The target was phosphoribosyl-ATP pyrophosphohydrolase, or possibly one domain of it. The site was a helical surface where small, nonpolar side chains lay among charged and polar ones.

Target sequence: MSDTLQNTAEWFRQASPTPSAQNLSTQMGVHFEEVREMILELTPRTPEADVILKAANAALENLQALLKRDATAIGVHPGDHKLFLDSLCDQIVTATGVGTFFGMDVPGAMAEVNASNWSKFVDGKPIRDPDTQKILKGPDYFKPDLTKYLPQ

Starting sequence of the 80-residue minibinder: MSLEEMAREAEEILEDLRRAALSPDISQETFNFAAAAYLFKALRYAKEAKDRGDREAVERFKEIADKLREAAEEYDRLRQ

Predicted complex (target, then binder):
Amino acid sequence: MSDTLQNTAEWFRQASPTPSAQNLSTQMGVHFEEVREMILELTPRTPEADVILKAANAALENLQALLKRDATAIGVHPGDHKLFLDSLCDQIVTATGVGTFFGMDVPGAMAEVNASNWSKFVDGKPIRDPDTQKILKGPDYFKPDLTKYLPQ
Amino acid sequence: MSLEEMAREAEEILEDLRRAALSPDISQETFNFAAAAYLFKALRYAKEAKDRGDREAVERFKEIADKLREAAEEYDRLRQ
């Protein structure tokens, strides 16, 4: 049985083997972008909930933009690294919990997302656009289909 | 993200704030949160337009930021 979390960590080590300070700051920004995408899938049932969701999305967009643009603006004090790691683990735990309470097969979905991410690489290595340095989708890339992991 | 898409989003947050200002179901704390978040977003779009050298877009985003501030000031006046 493959360890999906281990394989995801290895994927990032292959994608950015010597991450810069800007790479780290940008990765935190991308993480908040995923939270915003989850917010956009929530349906407000009251006018105040609707305003809160929209404002939270805008505030996180502002934070995401700062993190992606300026690696010097936000950091993690070395004395707080243990607490920061604990917070990252809690985000993985609580995200799994949300999906599980919806009756979703989160472990199965993560395995498919992981396989899709690795399918971007050629021979286990990233291919980058020479102009933008973005990771390109290799010829065997497939988009994940999460339909079969939804509750029956 | 294109400046056209940014303009569309900036107009949307202005309309959202104006609608929130008129709603009796929105608390002052929630309104203040939205007003602050939307204003920062509009100003960030103005800076992006400036960085891309589009003077008309800069003025458009600054105008939207001014209107967001005006909506927030009017809300405060009506609730006092």
């Amino acid at each position: 049985m493959s360890d999906t979390l281990q394989n995801t960590a290895e994927w990032f080590r292959q994608a950015s083997p010597t991450p810069s300070a800007q790479n780290l700051s940008t990765q935190m920004g991308v993480h908040f972008e995923e939270v915003r995408e989850m917010i956009l899938e929530l349906t407000p049932r009251t006018p105040e909930a609707d305003v809160i969701l929209k404002a939270a999305n805008a505030a996180l967009e502002n934070l995401q933009a700062l993190l992606k643009r300026d690696a010097t603006a936000i950091g993690v004090h070395p004395g707080d690294h243990k607490l920061f790691l604990d917070s990252l683990c809690d985000q993985i735990v609580t995200a799994t919990g949300v999906g599980t309470f919806f009756g979703m097969d989160v472990p199965g979905a993560m395995a498919e997302v992981n396989a899709s991410n690795w399918s971007k690489f050629v021979d286990g290595k990233p291919i980058r656009d020479p102009d933008t340095q973005k990771i390109l989708k290799g010829p065997d890339y497939f988009k994940p289909d999460l339909t079969k992991y939804l509750p029956q | 993200m294109s400046l056209e898409e940014m303009a569309r989003e900036a107009e949307e947050i202005l309309e959202d704030l104006r609608r929130a200002a008129l709603s009796p179901d929105i608390s002052q704390e929630t309104f203040n949160f939205a007003a602050a978040a939307y204003l920062f977003k509009a100003l960030r779009y103005a800076k992006e337009a400036k960085d891309r050298g589009d003077r008309e877009a800069v003025e458009r985003f600054k105008e939207i930021a001014d209107k967001l501030r005006e909506a927030a000031e009017e809300y405060d006046r009506l609730r006092q």

Every structure and outcome described here reflects a computer prediction of the interface, and none came from an experiment.

The site ran from target Pro47 to Arg69. The binder laid its second helix along this stretch, while its first helix reached target Lys54 and the intervening loop met target Pro47, Glu48 and Val51. Each variant was made from the best design so far and compared with it, and all mutations were in the binder.

The first variant combined Phe33Trp, Lys41Asn and Arg44Phe. Phe33 had rested on target Ala55, Ala56 and Ala59, while Lys41 and Arg44 each formed a salt bridge with target Glu61. Predicted binding under these mutations was impaired, and the starting design was retained. The variant could not be placed reliably on the target. Removing positive charge opposite Glu61 was a plausible cause, but the individual effects could not be separated.

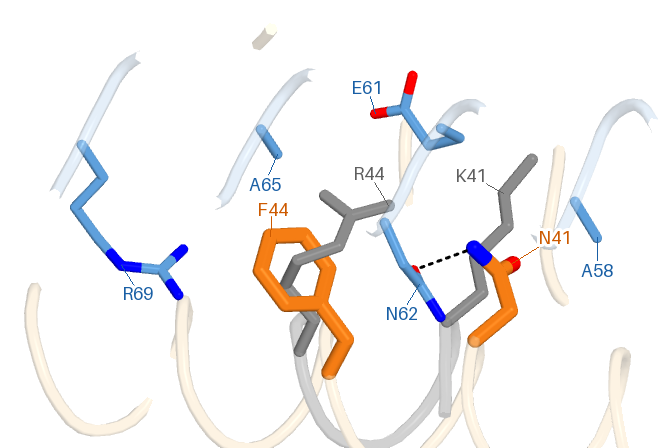
Arg44Phe and Lys41Asn near target Glu61 and Asn62, with old side chains in gray, new ones in orange and target residues in blue. Each close-up shows one of several predicted models, with close polar atoms joined by dashes; the discussion ignores those that don't recur across predictions.

Ala37Leu enlarged a residue that sat against target Ala59 and hydrogen-bonded to target Asn62 through its backbone. With leucine, the binder was expected to bind less tightly, so alanine stayed. No dependable bound arrangement emerged. Alanine lets helices approach closely, and a branched side chain may have held them apart.

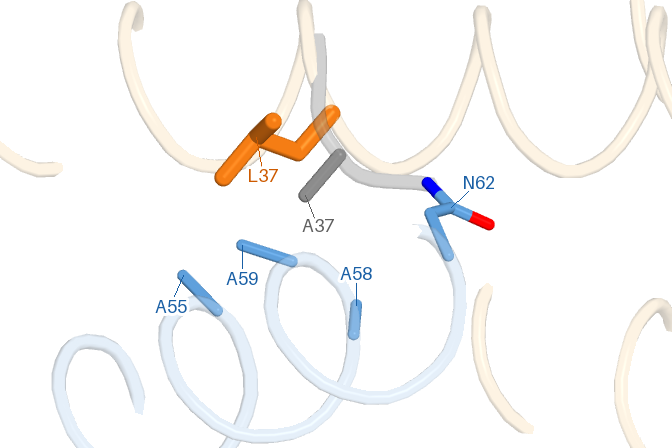
Ala37Leu beside target Ala55, Ala58, Ala59 and Asn62.

Ala37Met put a flexible, unbranched side chain at the same contact with target Ala59 and Asn62. For this binder, the mutation was predicted to hinder binding, and it was discarded. The binder's placement was again uncertain. Taken together, leucine and methionine suggested a shortage of room that flexibility could not overcome.

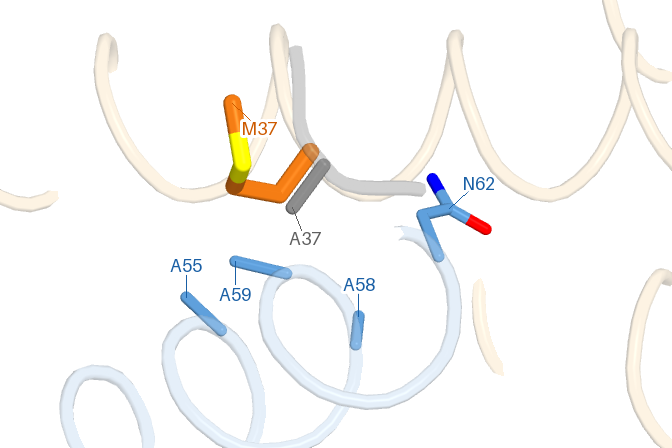
Ala37Met beside target Ala55, Ala58, Ala59 and Asn62.

Arg19Glu, Asp25Glu and Tyr38Phe were introduced together. Arg19 had lain near the similarly charged target Lys54, Asp25 against target Pro47, and Tyr38 against target Lys54 and Ala58. It seemed that these mutations left predicted affinity higher, and all were carried forward. Glu19 made no lasting contact, Glu25 still met Pro47, and Phe38 added packing on target Ala55. Relief of charge repulsion and a better nonpolar fit could each have contributed.

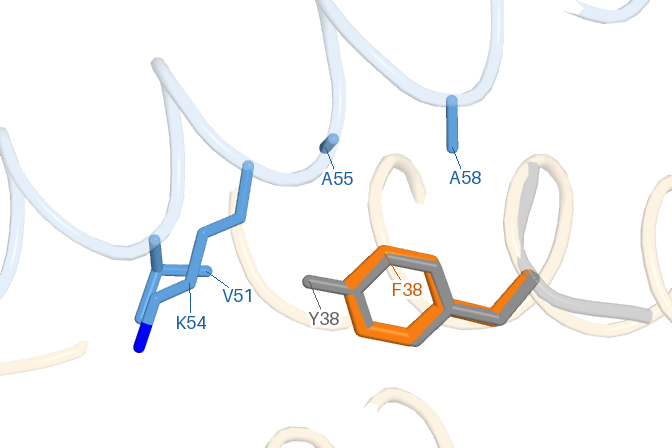
Tyr38Phe among target Val51, Lys54, Ala55 and Ala58.

Phe40Thr replaced an aromatic ring that leaned on target Asn62. The change helped modelled binding and joined the best design so far. Threonine kept the contact, and farther away binder Ser27 gained a backbone hydrogen bond to target Glu48. A smaller, polar neighbor may have suited the asparagine and let the binder settle more closely.

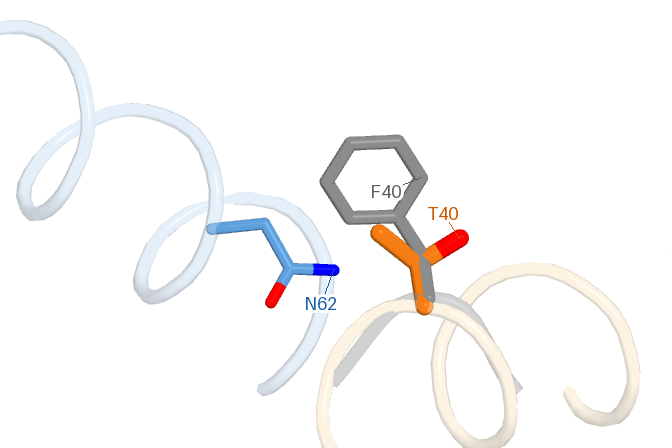
Phe40Thr next to target Asn62.

Ser23Asn altered a loop residue that only grazed target Pro47. Computed binding under this mutation was improved, and it was adopted. Asparagine made the same glancing contact, so the interface offered no clear explanation.

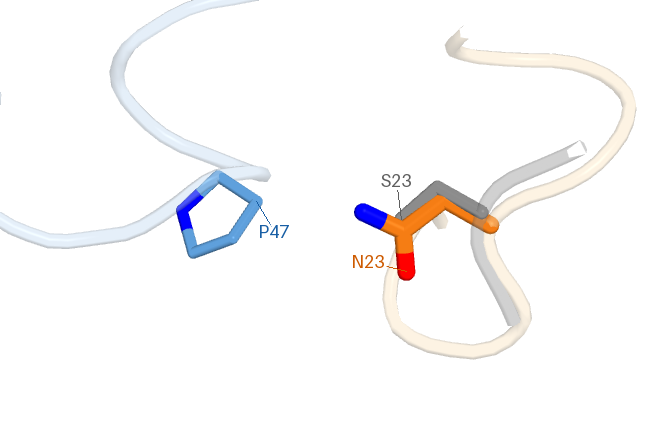
Ser23Asn next to target Pro47.

The next variant carried Asp16Ser, Ser27Val and Tyr45Leu. Asp16 had formed a salt bridge with target Lys54, while Ser27 and Tyr45 hydrogen-bonded to target Glu48 and Glu61, respectively. With these mutations, the binder was expected to bind far less tightly, and none was kept. Ser16 and Val27 only brushed the target, Leu45 had no persistent contact, and binder Ile26 lost its packing on target Val51. The combined loss of polar partners probably mattered, although no single mutation could be blamed.

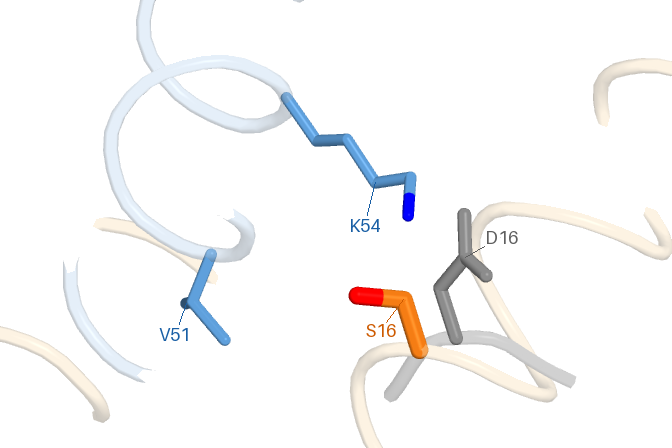
Asp16Ser near target Val51 and Lys54.

Asp16Phe, made alone, exchanged the acidic partner of target Lys54 for an aromatic ring. This mutation hindered predicted binding, so aspartate remained. The ring lay against target Asp50, Val51 and Lys54, but the salt bridge disappeared and binder Phe38 lost contact with target Ala55. Broader packing apparently did not compensate for the missing charge pair.

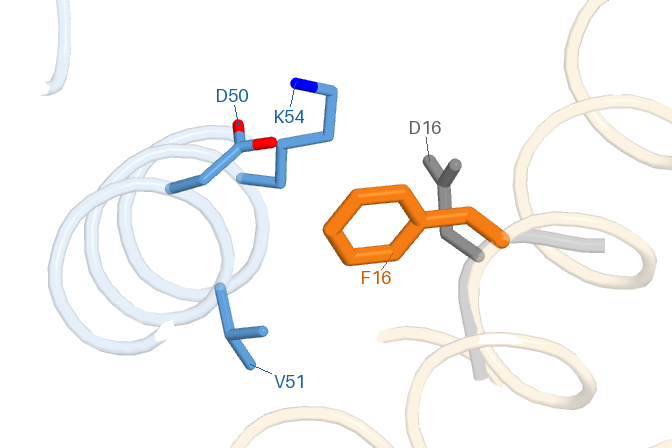
Asp16Phe beside target Asp50, Val51 and Lys54.

Glu63Arg reversed a charge on the binder's third helix, at a position with no regular target contact. It seemed to leave computed affinity about where it was, and it was not adopted. Arginine also stayed clear of the target, which probably explained why the charge mattered so little.

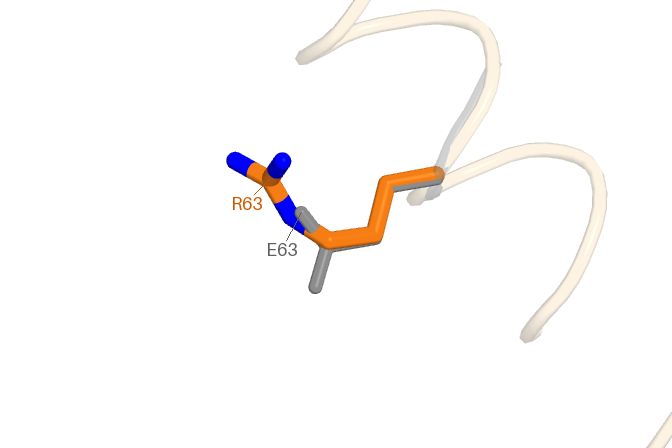
Glu63Arg, with no target residue close enough to be drawn.

Arg44Tyr replaced a side chain that formed a salt bridge with target Glu61, hydrogen-bonded to target Asn62, and packed against Glu61 and target Ala65. The change hurt predicted binding severely and was dropped. Tyrosine merely rested on Asn62. A rigid, neutral ring apparently could not reproduce arginine's combination of reach, charge and hydrogen bonding.

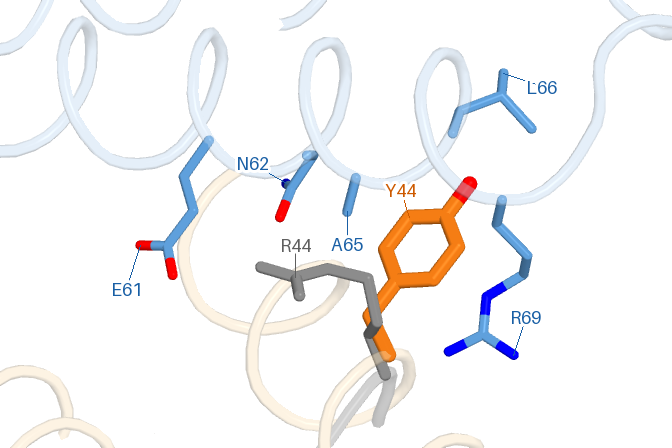
Arg44Tyr among target Glu61, Asn62, Ala65, Leu66 and Arg69.

Arg44Pro changed the same partner of target Glu61, Asn62 and Ala65. Modelled binding under this mutation was greatly impaired, and arginine was retained. No reliable complex was obtained. Like tyrosine, proline removed the positive charge, and because it lacks a backbone amide hydrogen, it may also have disturbed the helix.

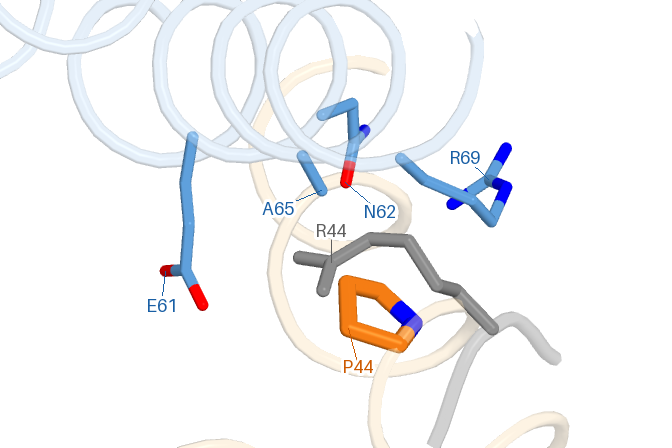
Arg44Pro, laid onto the earlier design's pose, near target Glu61, Asn62, Ala65 and Arg69.

Another variant joined Ser27Asn, Lys41Arg and Arg44Tyr. Ser27 had hydrogen-bonded to target Glu48, and both basic residues had paired with target Glu61. With this set, the binder was expected to bind much less tightly, so it was set aside. Its position on the target was left uncertain. Arg44Tyr had been very costly alone and might have sufficed here, leaving the other mutations hard to judge.

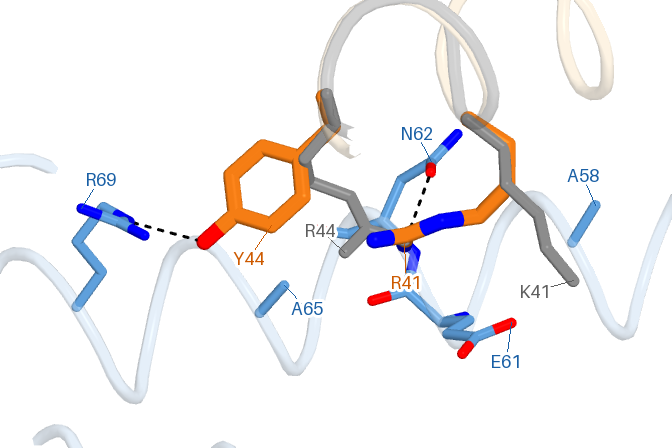
Lys41Arg and Arg44Tyr near target Ala58, Glu61, Asn62, Ala65 and Arg69.

Glu9Lys, Glu25Asp and Phe33Trp came next. Glu9 had been close to the like charge of target Glu61, Glu25 by now only skimmed target Pro47 and Glu48, and Phe33 covered target Ala55, Ala56 and Ala59. For this binder, the combination was predicted to hinder binding greatly, and it was rejected. Lys9 found no stable partner, Asp25 grazed Glu48, and Trp33 traded Ala59 for target Ile52. The larger ring may have fitted the alanine surface poorly, but it was never tested alone.

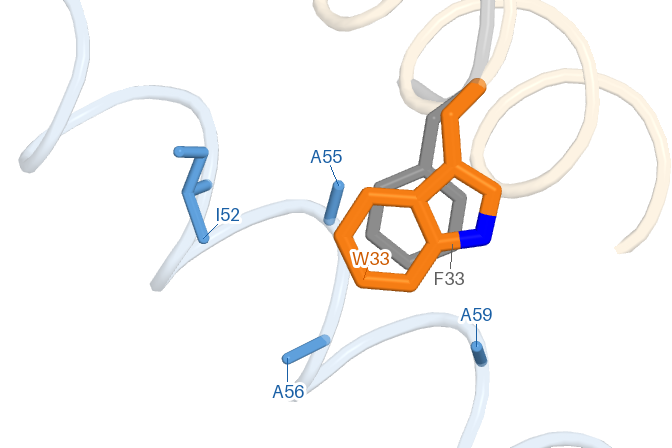
Phe33Trp over target Ile52, Ala55, Ala56 and Ala59.

Phe38Met replaced the ring lying across target Lys54, Ala55 and Ala58. It seemed to leave predicted affinity much lower, so phenylalanine stayed. Methionine reached only Lys54. Nonpolar character was apparently insufficient here: both tyrosine and phenylalanine had extended to Ala58, suggesting that this shallow surface needed a broad, flat side chain.

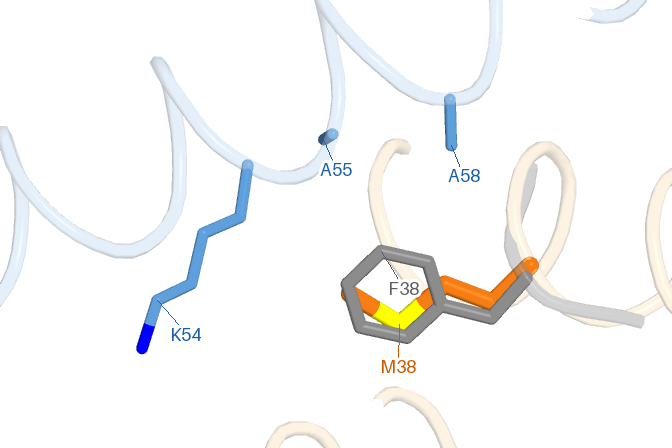
Phe38Met beside target Lys54, Ala55 and Ala58.

Ala20Val enlarged a first-helix residue that made slight contact with target Val51. The change badly hurt computed binding and was not kept. Valine did pack on Val51, and binder Ile26 gained contact with target Glu48, but binder Thr30 lost target Ile52 and binder Phe38 lost target Ala55. The added bulk probably shifted the binder, improving local packing at the expense of the second helix.

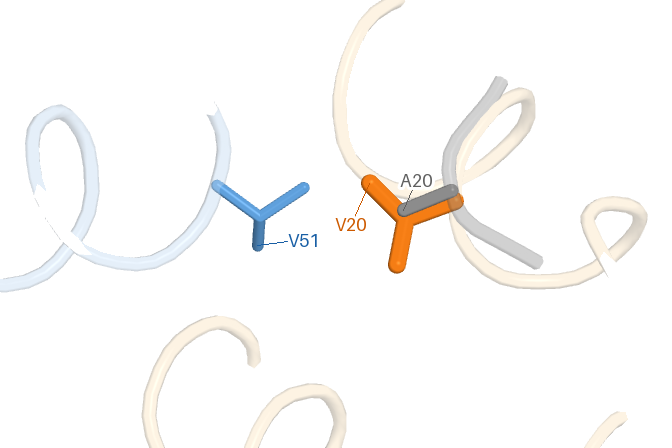
Ala20Val next to target Val51.

Phe31Met altered a second-helix position that had no sustained contact with the target. Predicted binding under this mutation was improved, and the variant became the best design so far. Methionine made no lasting contact either, so any explanation, such as altered packing within the binder, remained conjecture.

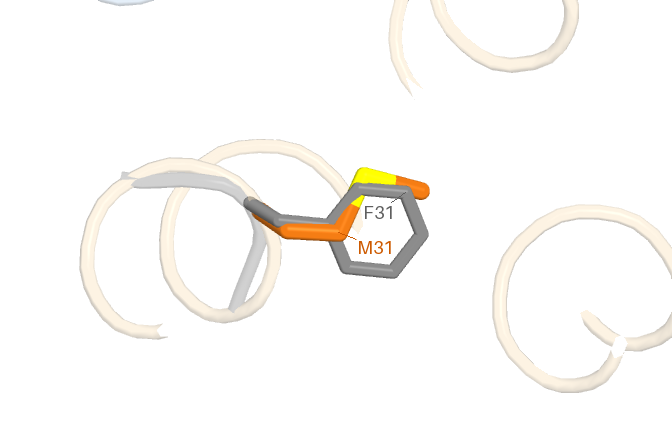
Phe31Met, with no target residue close enough to be drawn.

Lys41Asn, now made alone, shortened and neutralized a residue that packed on target Glu61 and formed a salt bridge with it. With asparagine, the binder was expected to bind less tightly, so lysine remained. Asn41 hydrogen-bonded to target Glu61, Asn62 and the backbone of Ala58, on which it also packed. However, binder Phe33 lost target Ala59, and binder Ala37 lost its backbone bond to Asn62. The charge near target Arg69 also changed, with binder Arg44 approaching in place of binder Lys47. The new hydrogen bonds apparently could not repay the lost salt bridge and disturbed fit.

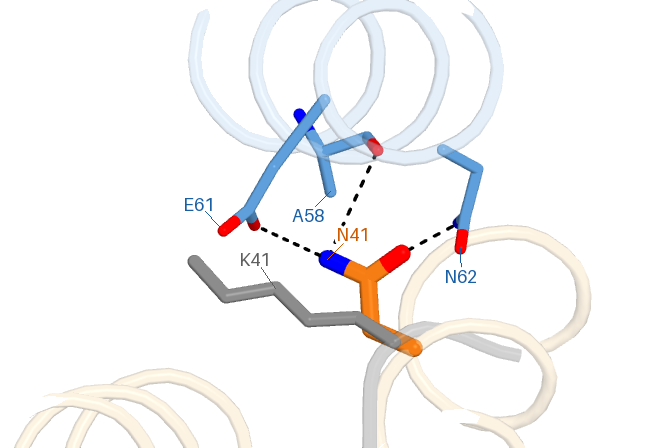
Lys41Asn among target Ala58, Glu61 and Asn62.

Glu59Arg reversed the charge of a third-helix residue that did not consistently touch the target. For this binder, the mutation was predicted to be roughly binding-neutral, and glutamate was retained. Arginine formed no regular contact either, consistent with a position outside the interface.

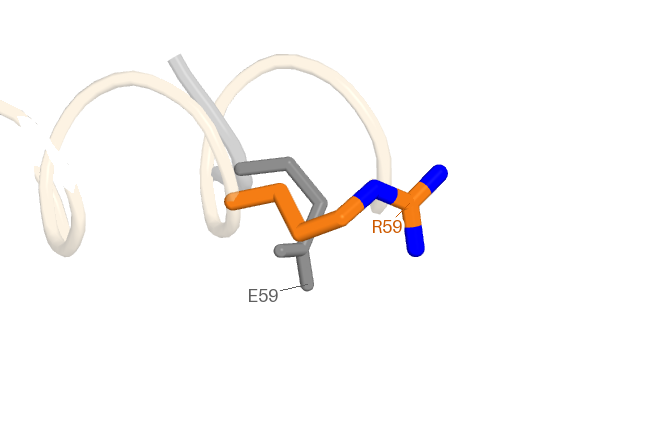
Glu59Arg, with no target residue close enough to be drawn.

The best design overall carried Arg19Glu, Ser23Asn, Asp25Glu, Phe31Met, Tyr38Phe and Phe40Thr. It was predicted to bind far better than the starting design, and its interface was modelled with confidence.

Final sequence: MSLEEMAREAEEILEDLREAALNPEISQETMNFAAAAFLTKALRYAKEAKDRGDREAVERFKEIADKLREAAEEYDRLRQ

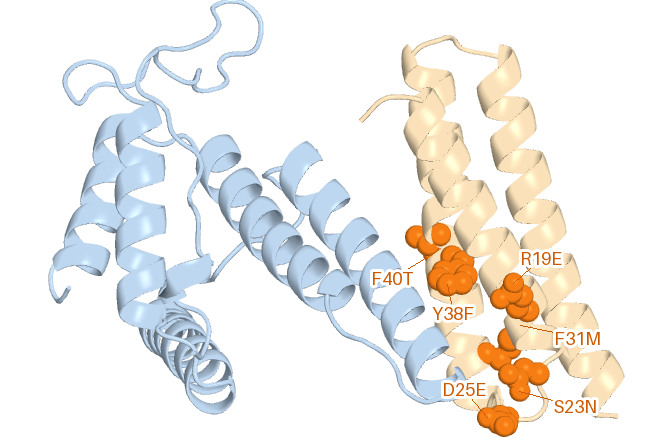
The final complex, with the target in pale blue, the binder in pale orange and side chains that differ from the start as orange spheres.

The predictions favored a binder that covered the target's small nonpolar residues closely and supplied partners for the charges around them. At the center, binder Phe33 and Phe38 spread flat rings over target Ala55, Ala56, Ala58 and Ala59, while small alanines at binder positions 20 and 37 appeared to allow a close approach. The favored charges were an acid at position 16 for target Lys54, and long, basic side chains at 41 and 44 for target Glu61. Binder Ser27, Thr30 and Tyr45 provided hydrogen bonds to target Glu48 or Glu61, and Ile26 covered target Pro47 and Val51, although none of these was varied alone. Facing target Asn62, threonine was preferred to phenylalanine at position 40.

The predictions disfavored extra bulk at binder positions 20 and 37, methionine in place of the ring at 38, and neutral replacements for the salt-bridging residues, even when these made new contacts. Tryptophan at 33 remained suspect, having appeared only in combinations with weaker predicted binding. Asn23 and Met31 were favored for reasons the contacts did not reveal, and the charge reversals on the third helix made little difference.